# Reshaping a minibinder against MsrA

The target was peptide methionine sulfoxide reductase MsrA from Malacoplasma penetrans. All structures and outcomes described here were predicted by a model and remain unverified by experiment.

Target sequence: MIKKIYLAGGCFWGIEQYYNLNQKIISTNVGYLNSKIDNPTYKDVCNNITDAVEAVELTYDDQVISLNEIIDLLFKVIDPTSINKQGNDIGRQYRTGIYSRDSNELMAIQEKINELQNNYSKLIQTEVMLVDNYYLAEEYHQKYLEKNPNGYCHINLKAK

Starting design: MSEGRRQWDALTPEQQERAREFQRNMREGARADGDPDADELYPAEPEPDNSFSSHDLRRIVAWLLNQ

Predicted complex (target, then binder):
């Protein structure tokens, strides 16, 4: 079945490219998730007036790759115990998270997080909640590292 | 002296040029999308008063310093 899931792991350029390079992923886009204002711009998010997170929408076939595998991949490239930052990227927009439009999926995601907790001495802070809203980021942000291979990237794109 | 200017001055000339290139690429992308804030969002260097007015410039400089 073709499914969508929303992932936050810091700067959405790196997270998008990480999954976009994976041949098991159908497609990606980037956006601002759970904004408290309508139609947020990148400037609004940077100015910390939205409470939005930088997120990647993944489209995948659950017969090809499972949600648990997608979560395992995310946890290879993020620090899931950080609060409102990833590496040198500091701000609410860089918190980690896994978001779904399906409340039953949230229960399964939380169970997976509880299992992953065994690998960490600090509490996992990765946010697990419903998508309230999702606004596509500006076009120049879409596929940024595909268009600019030497661009800023906070993660190891080759981690598996 | 502000923290922004200190961090910028700690970069090598090569790292400063990389930071300018990152900002130019983002600025040009924003301009192509018609973003009226492109120049404000993506300045090439810290402000003359040694502050970072740009969110992206601050995080890029920090990233380059930790290479």
């Amino acid at each position: 079945m073709i499914k969508k899931i929303y992932l936050a792991g810091g700067c959405f350029w790196g997270i998008e490219q990480y999954y976009n390079l994976n041949q098991k992923i159908i497609s990606t886009n980037v956006g601002y998730l759970n904004s408290k204002i309508d139609n947020p711009t990148y400037k609004d998010v940077c100015n910390n007036i939205t409470d939005a997170v930088e997120a990647v929408e993944l489209t995948y076939d659950d017969q090809v790759i499972s949600l648990n595998e997608i979560i395992d991949l995310l946890f290879k490239v993020i620090d899931p115990t950080s609060i409102n930052k990833q590496g040198n990227d500091i701000g609410r927009q860089y918190r980690t998270g896994i978001y779904s439009r399906d409340s039953n999926e949230l229960m399964a995601i939380q169970e997976k997080i509880n299992e992953l907790q065994n690998n960490y001495s600090k509490l996992i802070q990765t946010e697990v909640m419903l998508v309230d809203n999702y606004y596509l980021a500006e076009e120049y942000h879409q596929k940024y590292l595909e268009k600019n291979p030497n661009g800023y990237c906070h993660i190891n794109l080759k981690a598996k | 002296m502000s923290e922004g200017r200190r961090q910028w001055d700690a970069l090598t000339p090569e790292q400063q040029e990389r930071a300018r290139e990152f900002q130019r690429n983002m600025r040009e992308g924003a301009r192509a999308d018609g973003d009226p804030d492109a120049d404000e969002l993506y300045p090439a260097e810290p402000e003359p008063d040694n502050s970072f007015s740009s969110h992206d410039l601050r995080r890029i400089v920090a990233w380059l310093l930790n290479q």

The 67-residue binder met the target with two helices and the loop between them. On helix 2, M26 lay against the target's W13 and Y144, and A30 and D33 against its Y140. In the loop, D37, E40 and L41 surrounded target K43. On helix 3, H55 and R59 hydrogen-bonded to target Y94, R59 paired with target D89, and W63 rested on target Y152. This design was the first reference, the running best on which substitutions were made.

1. The takeaway for D9N/D37F: predicted binding probably deteriorated. Phenylalanine still touched target K43 but could not keep the aspartate's salt bridge, a plausible cost. Binder position 9 made no lasting contact in either form.

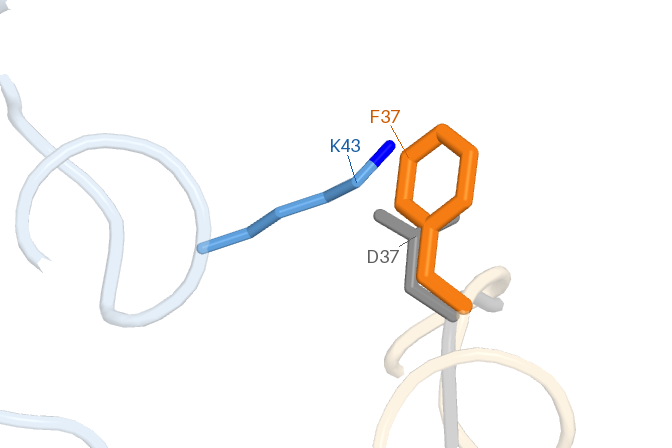
D37F beside target K43, with the old side chain gray, the new one orange and the target blue. Dashes in these pictures mark polar contacts in a single prediction; some don't hold up in repeat predictions, and the text doesn't count them.

2. Consider F22L/A30F/R59N. Relative to the reference, modelled affinity was lowered. Asparagine hydrogen-bonded to target D89 and Y94 but gave up arginine's salt bridge and its packing on target Y152. The binder's L22 only grazed the surface, while F30 reached more aromatic residues. The lost charge pair may have outweighed that gain.

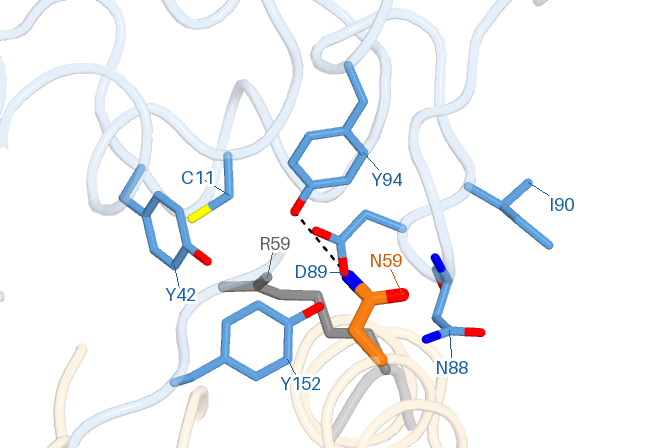
R59N among target residues including D89, Y94 and Y152.

3. Judged against the reference, the L41Y/W63I variant's predicted hold was far looser. The original side chains had rested on target K43 and Y152, respectively. The variant could not be placed reliably, so its contacts offered no explanation.

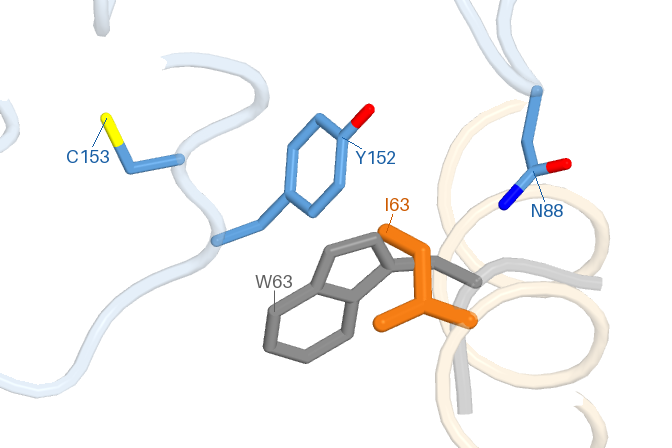
W63I with target N88, Y152 and C153.

4. For D33Y/H55V, computed binding held about steady. Tyrosine traded hydrogen bonds to the target backbone for packing along its E138, E139 and Y140. Valine stayed against target C46 and Y94 without histidine's hydrogen bond. New contacts elsewhere may have compensated. The reference stayed unchanged.

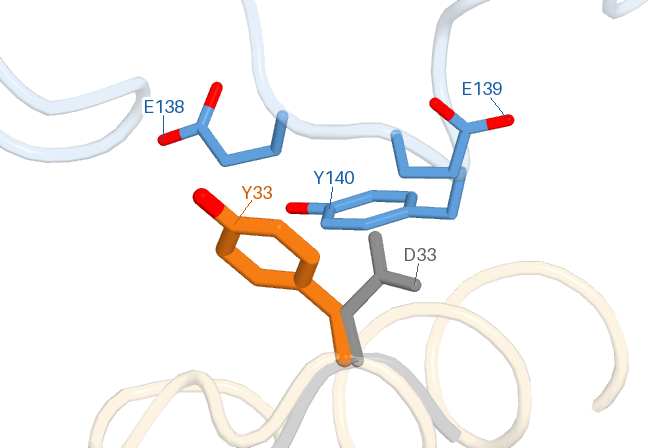
D33Y beside target E138, E139 and Y140.

5. With G4L/I60M, predicted affinity rose, and both substitutions were carried forward. The longer, flexible methionine settled against target Y152, which isoleucine had only brushed, while binder position 4 had no stable contact. That packing was a plausible cause, although the loop also changed: binder D35 replaced binder Y42 as a partner of target Y140.

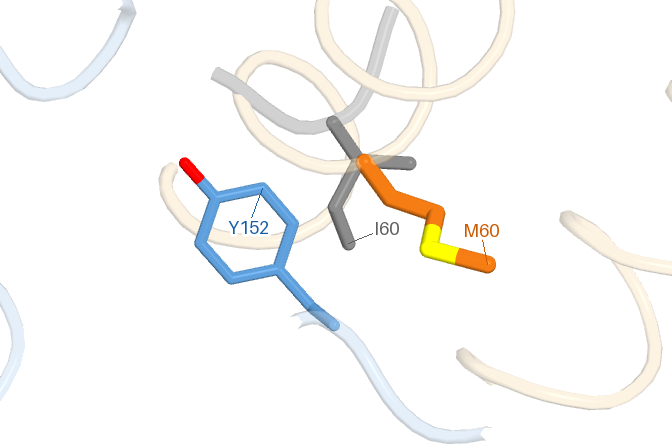
I60M beside target Y152.

6. Against the new reference, the modelled hold of F22M/D33G/D35V was neither firmer nor looser. Binder residue 22 moved from target W13 to Y152. Removing the aspartates cost hydrogen bonds to target E139 and Y140 but took a negative charge away from its E138, perhaps an even exchange. None was kept.

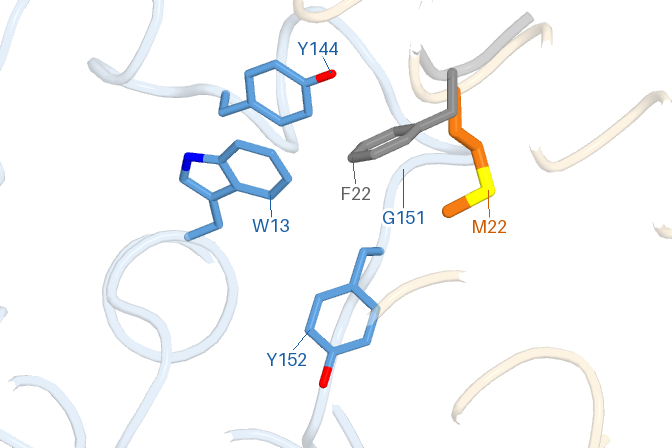
F22M with target W13, Y144, G151 and Y152.

7. The takeaway for G29A/F52Y/N66Q: predicted binding improved, and all three entered the reference. Alanine, which generally suits helices better than glycine, set a methyl group against target Y140. The longer glutamine hydrogen-bonded to target N88, which asparagine had scarcely reached. Either could have helped; binder position 52 had no steady partner.

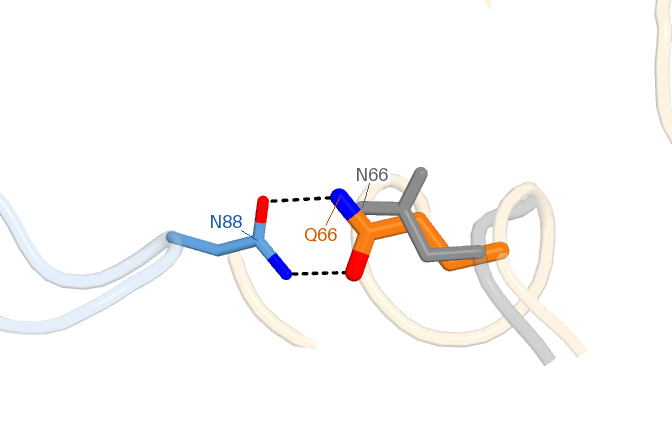
N66Q beside target N88.

8. Consider L41Q/A62S/W63H. Computed affinity fell. Histidine kept target Y152 but lost tryptophan's contact with target G151 and its hydrogen bond to the C153 backbone. Polar glutamine only skimmed target Y42 and K43, where leucine had packed, and serine stayed on target N88. Either loss could have mattered.

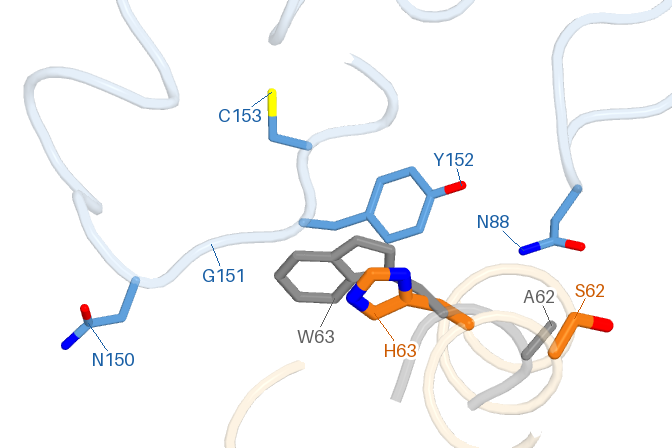
W63H and A62S with target N88 and N150 through C153.

9. Judged against the reference, F22L/D33G/W63F had about the same predicted hold and was not kept. Leucine met target G151 in place of W13, and glycine gave up target E139 and Y140. Phenylalanine retained target Y152 without bonding to C153, suggesting that this hydrogen bond was dispensable.

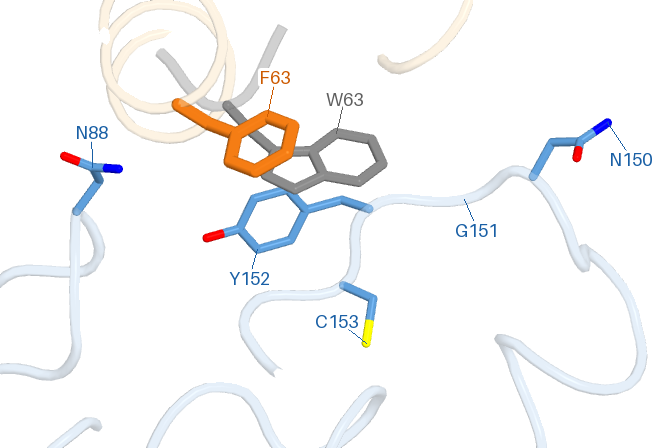
W63F with target N88 and N150 through C153.

10. For L41F/W63Y, modelled binding deteriorated. Binder F41 kept target K43 but lost target Y42, and binder Y63 retained only target Y152. Because phenylalanine at 63 had been tolerated with that same contact, suspicion fell on the added hydroxyl or the replacement of L41.

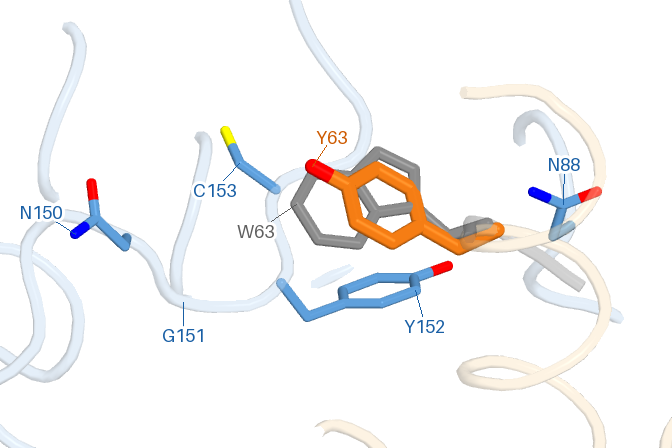
W63Y with target N88 and N150 through C153.

11. With A30M/A62N/W63I, expected affinity dropped sharply. The replaced residues had touched target Y140, N88 and the stretch around Y152, but no trustworthy arrangement emerged for the variant. Both trials containing W63I fared very poorly, hinting that a branched aliphatic side chain could not stand in for a ring, though neither isolated it.

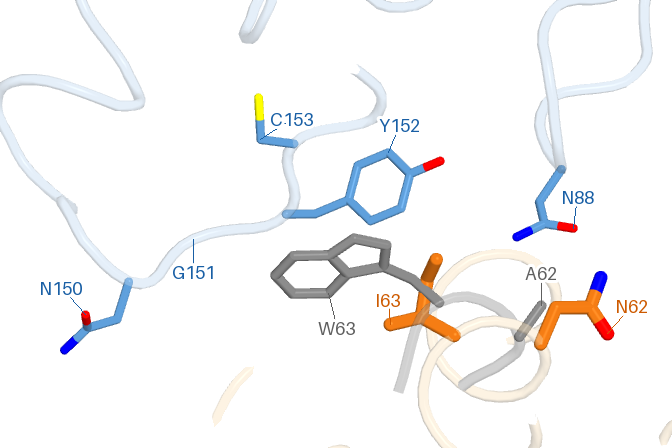
W63I and A62N with target N88 and N150 through C153.

12. Compared with the reference, the computed hold of M26F/D33N/H55I was far looser. Phenylalanine exchanged target Y144 for its Y42 and H141, asparagine lost the backbone bonds to target E139 and Y140, and isoleucine lost target Y94. Other changes at binder positions 33 and 55 had been tolerated, so the rigid ring at 26 was a reasonable but unproven suspect.

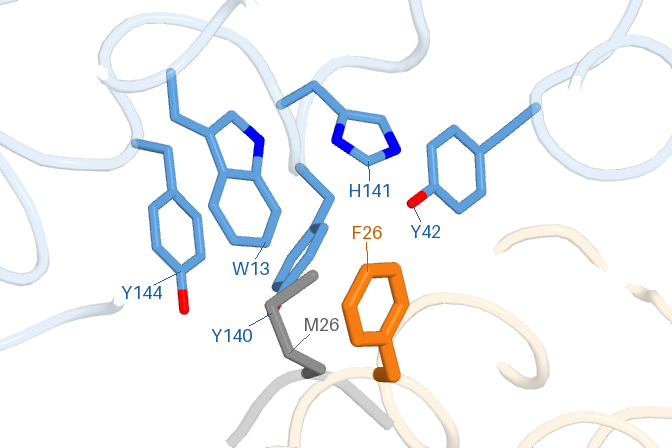
M26F among target W13, Y42, Y140, H141 and Y144.

13. The takeaway for Q23M/N25D/D39E: predicted binding deteriorated. None of these positions touched the target consistently, before or after. Binder D35 lost target Y140 and binder E40 stopped packing against target K43, but the contacts did not reveal why.

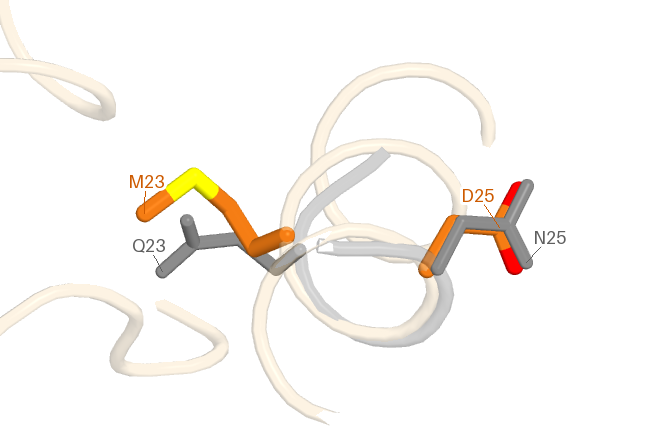
N25D and Q23M, with no target residue near enough to draw.

14. Consider Q7M/M60I/Q66N. Modelled affinity was lowered. Two earlier substitutions were reversed, yet isoleucine still met target Y152 and asparagine still bonded to target N88, while binder position 7 remained without a partner. These direct contacts explained little, although binder D35 again let go of target Y140.

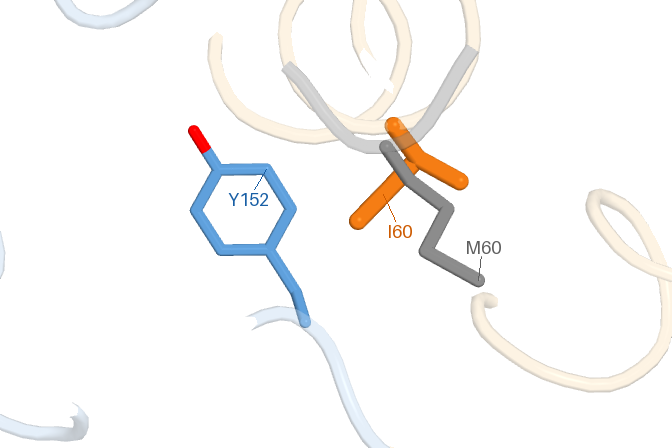
M60I beside target Y152.

15. Judged against the reference, the D9N/D39E/E45D variant's predicted hold was firmer, and it became the reference. None of the three positions had a persistent target contact before or after. Binder S51 gained a hydrogen bond to target N47, so the benefit may have come indirectly, through the loop's shape.

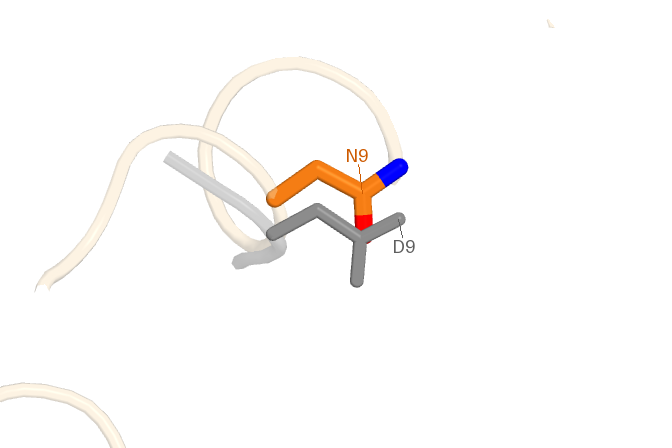
D9N, with no target residue near enough to draw.

16. For E21A/E47R/S51P, computed binding weakened. Proline removed serine's hydrogen bond to target N47, and the neighbouring binder Y52 came away from target K43 and N47. Binder positions 21 and 47 made no steady contact either way. Proline's constrained backbone may have disturbed the loop.

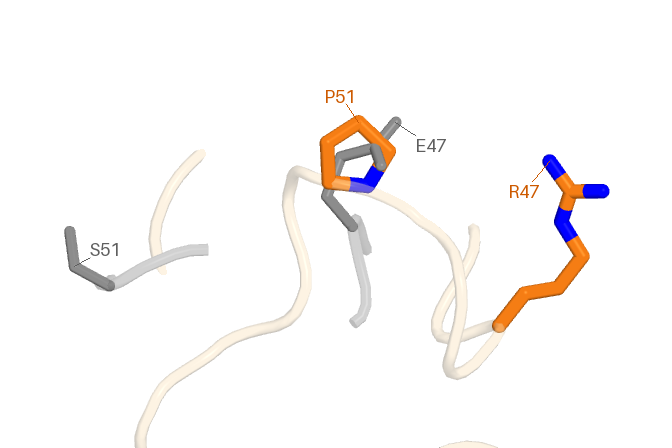
S51P and E47R, with the old binder laid onto the new pose and no target residue near enough to draw.

17. With N25D/Q66N, predicted affinity was neither raised nor lowered, and the reference stood. Binder position 25 still had no regular partner. The shorter asparagine lost the hydrogen bond to target N88, suggesting that this bond alone contributed little.

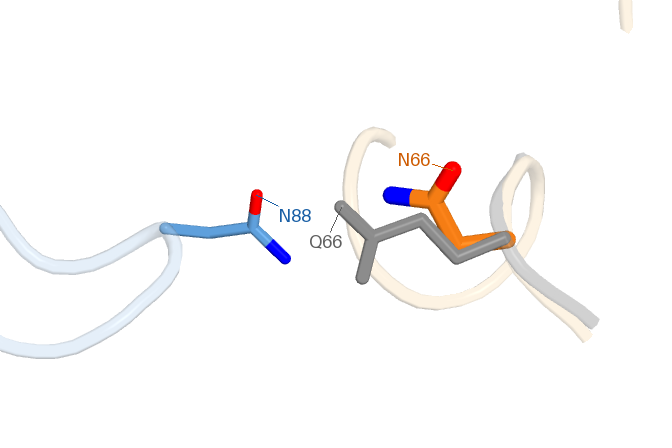
Q66N beside target N88.

The best design came from trial 15 and carried G4L/D9N/G29A/D39E/E45D/F52Y/I60M/N66Q. It was predicted to bind far better than the start, with a confidently modelled interface.

Final design: MSELRRQWNALTPEQQERAREFQRNMREAARADGDPDAEELYPADPEPDNSYSSHDLRRMVAWLLQQ

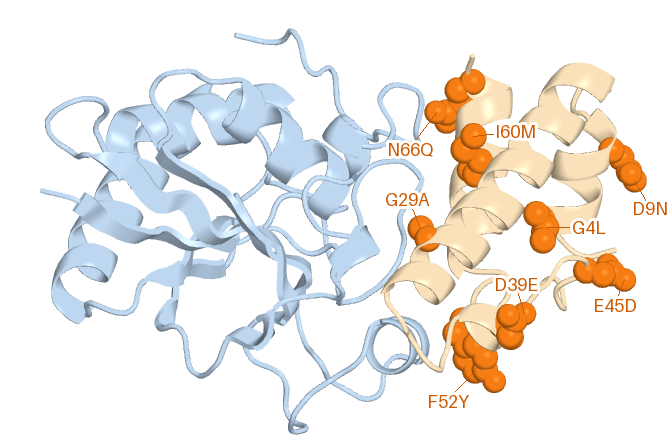
The whole final complex, with the target pale blue, the binder pale orange and side chains that differ from the start as orange spheres.

The predictions favored a binder that covered the target's aromatic side chains. On helix 2, that meant flexible M26 against target W13, Y140 and Y144, with small A29 and A30 against Y140. On helix 3, it meant M60 and a tryptophan or phenylalanine at 63 against target Y152, plus positively charged R59 between target D89 and Y94. Binder H55 lay against target Y94, where valine was also tolerated, and the untested binder D56 bonded to target Y42. In the loop, the favored pattern was L41 and acidic side chains near target K43, with S51 bonding to target N47.

The predictions disfavored variants with isoleucine at binder position 63 most consistently and severely, and also those that put bulkier residues at 26 or 30, replaced L41, removed the charge at 59 or probably at 37, or placed proline at 51. Because substitutions always came in groups, each of these preferences remained an inference.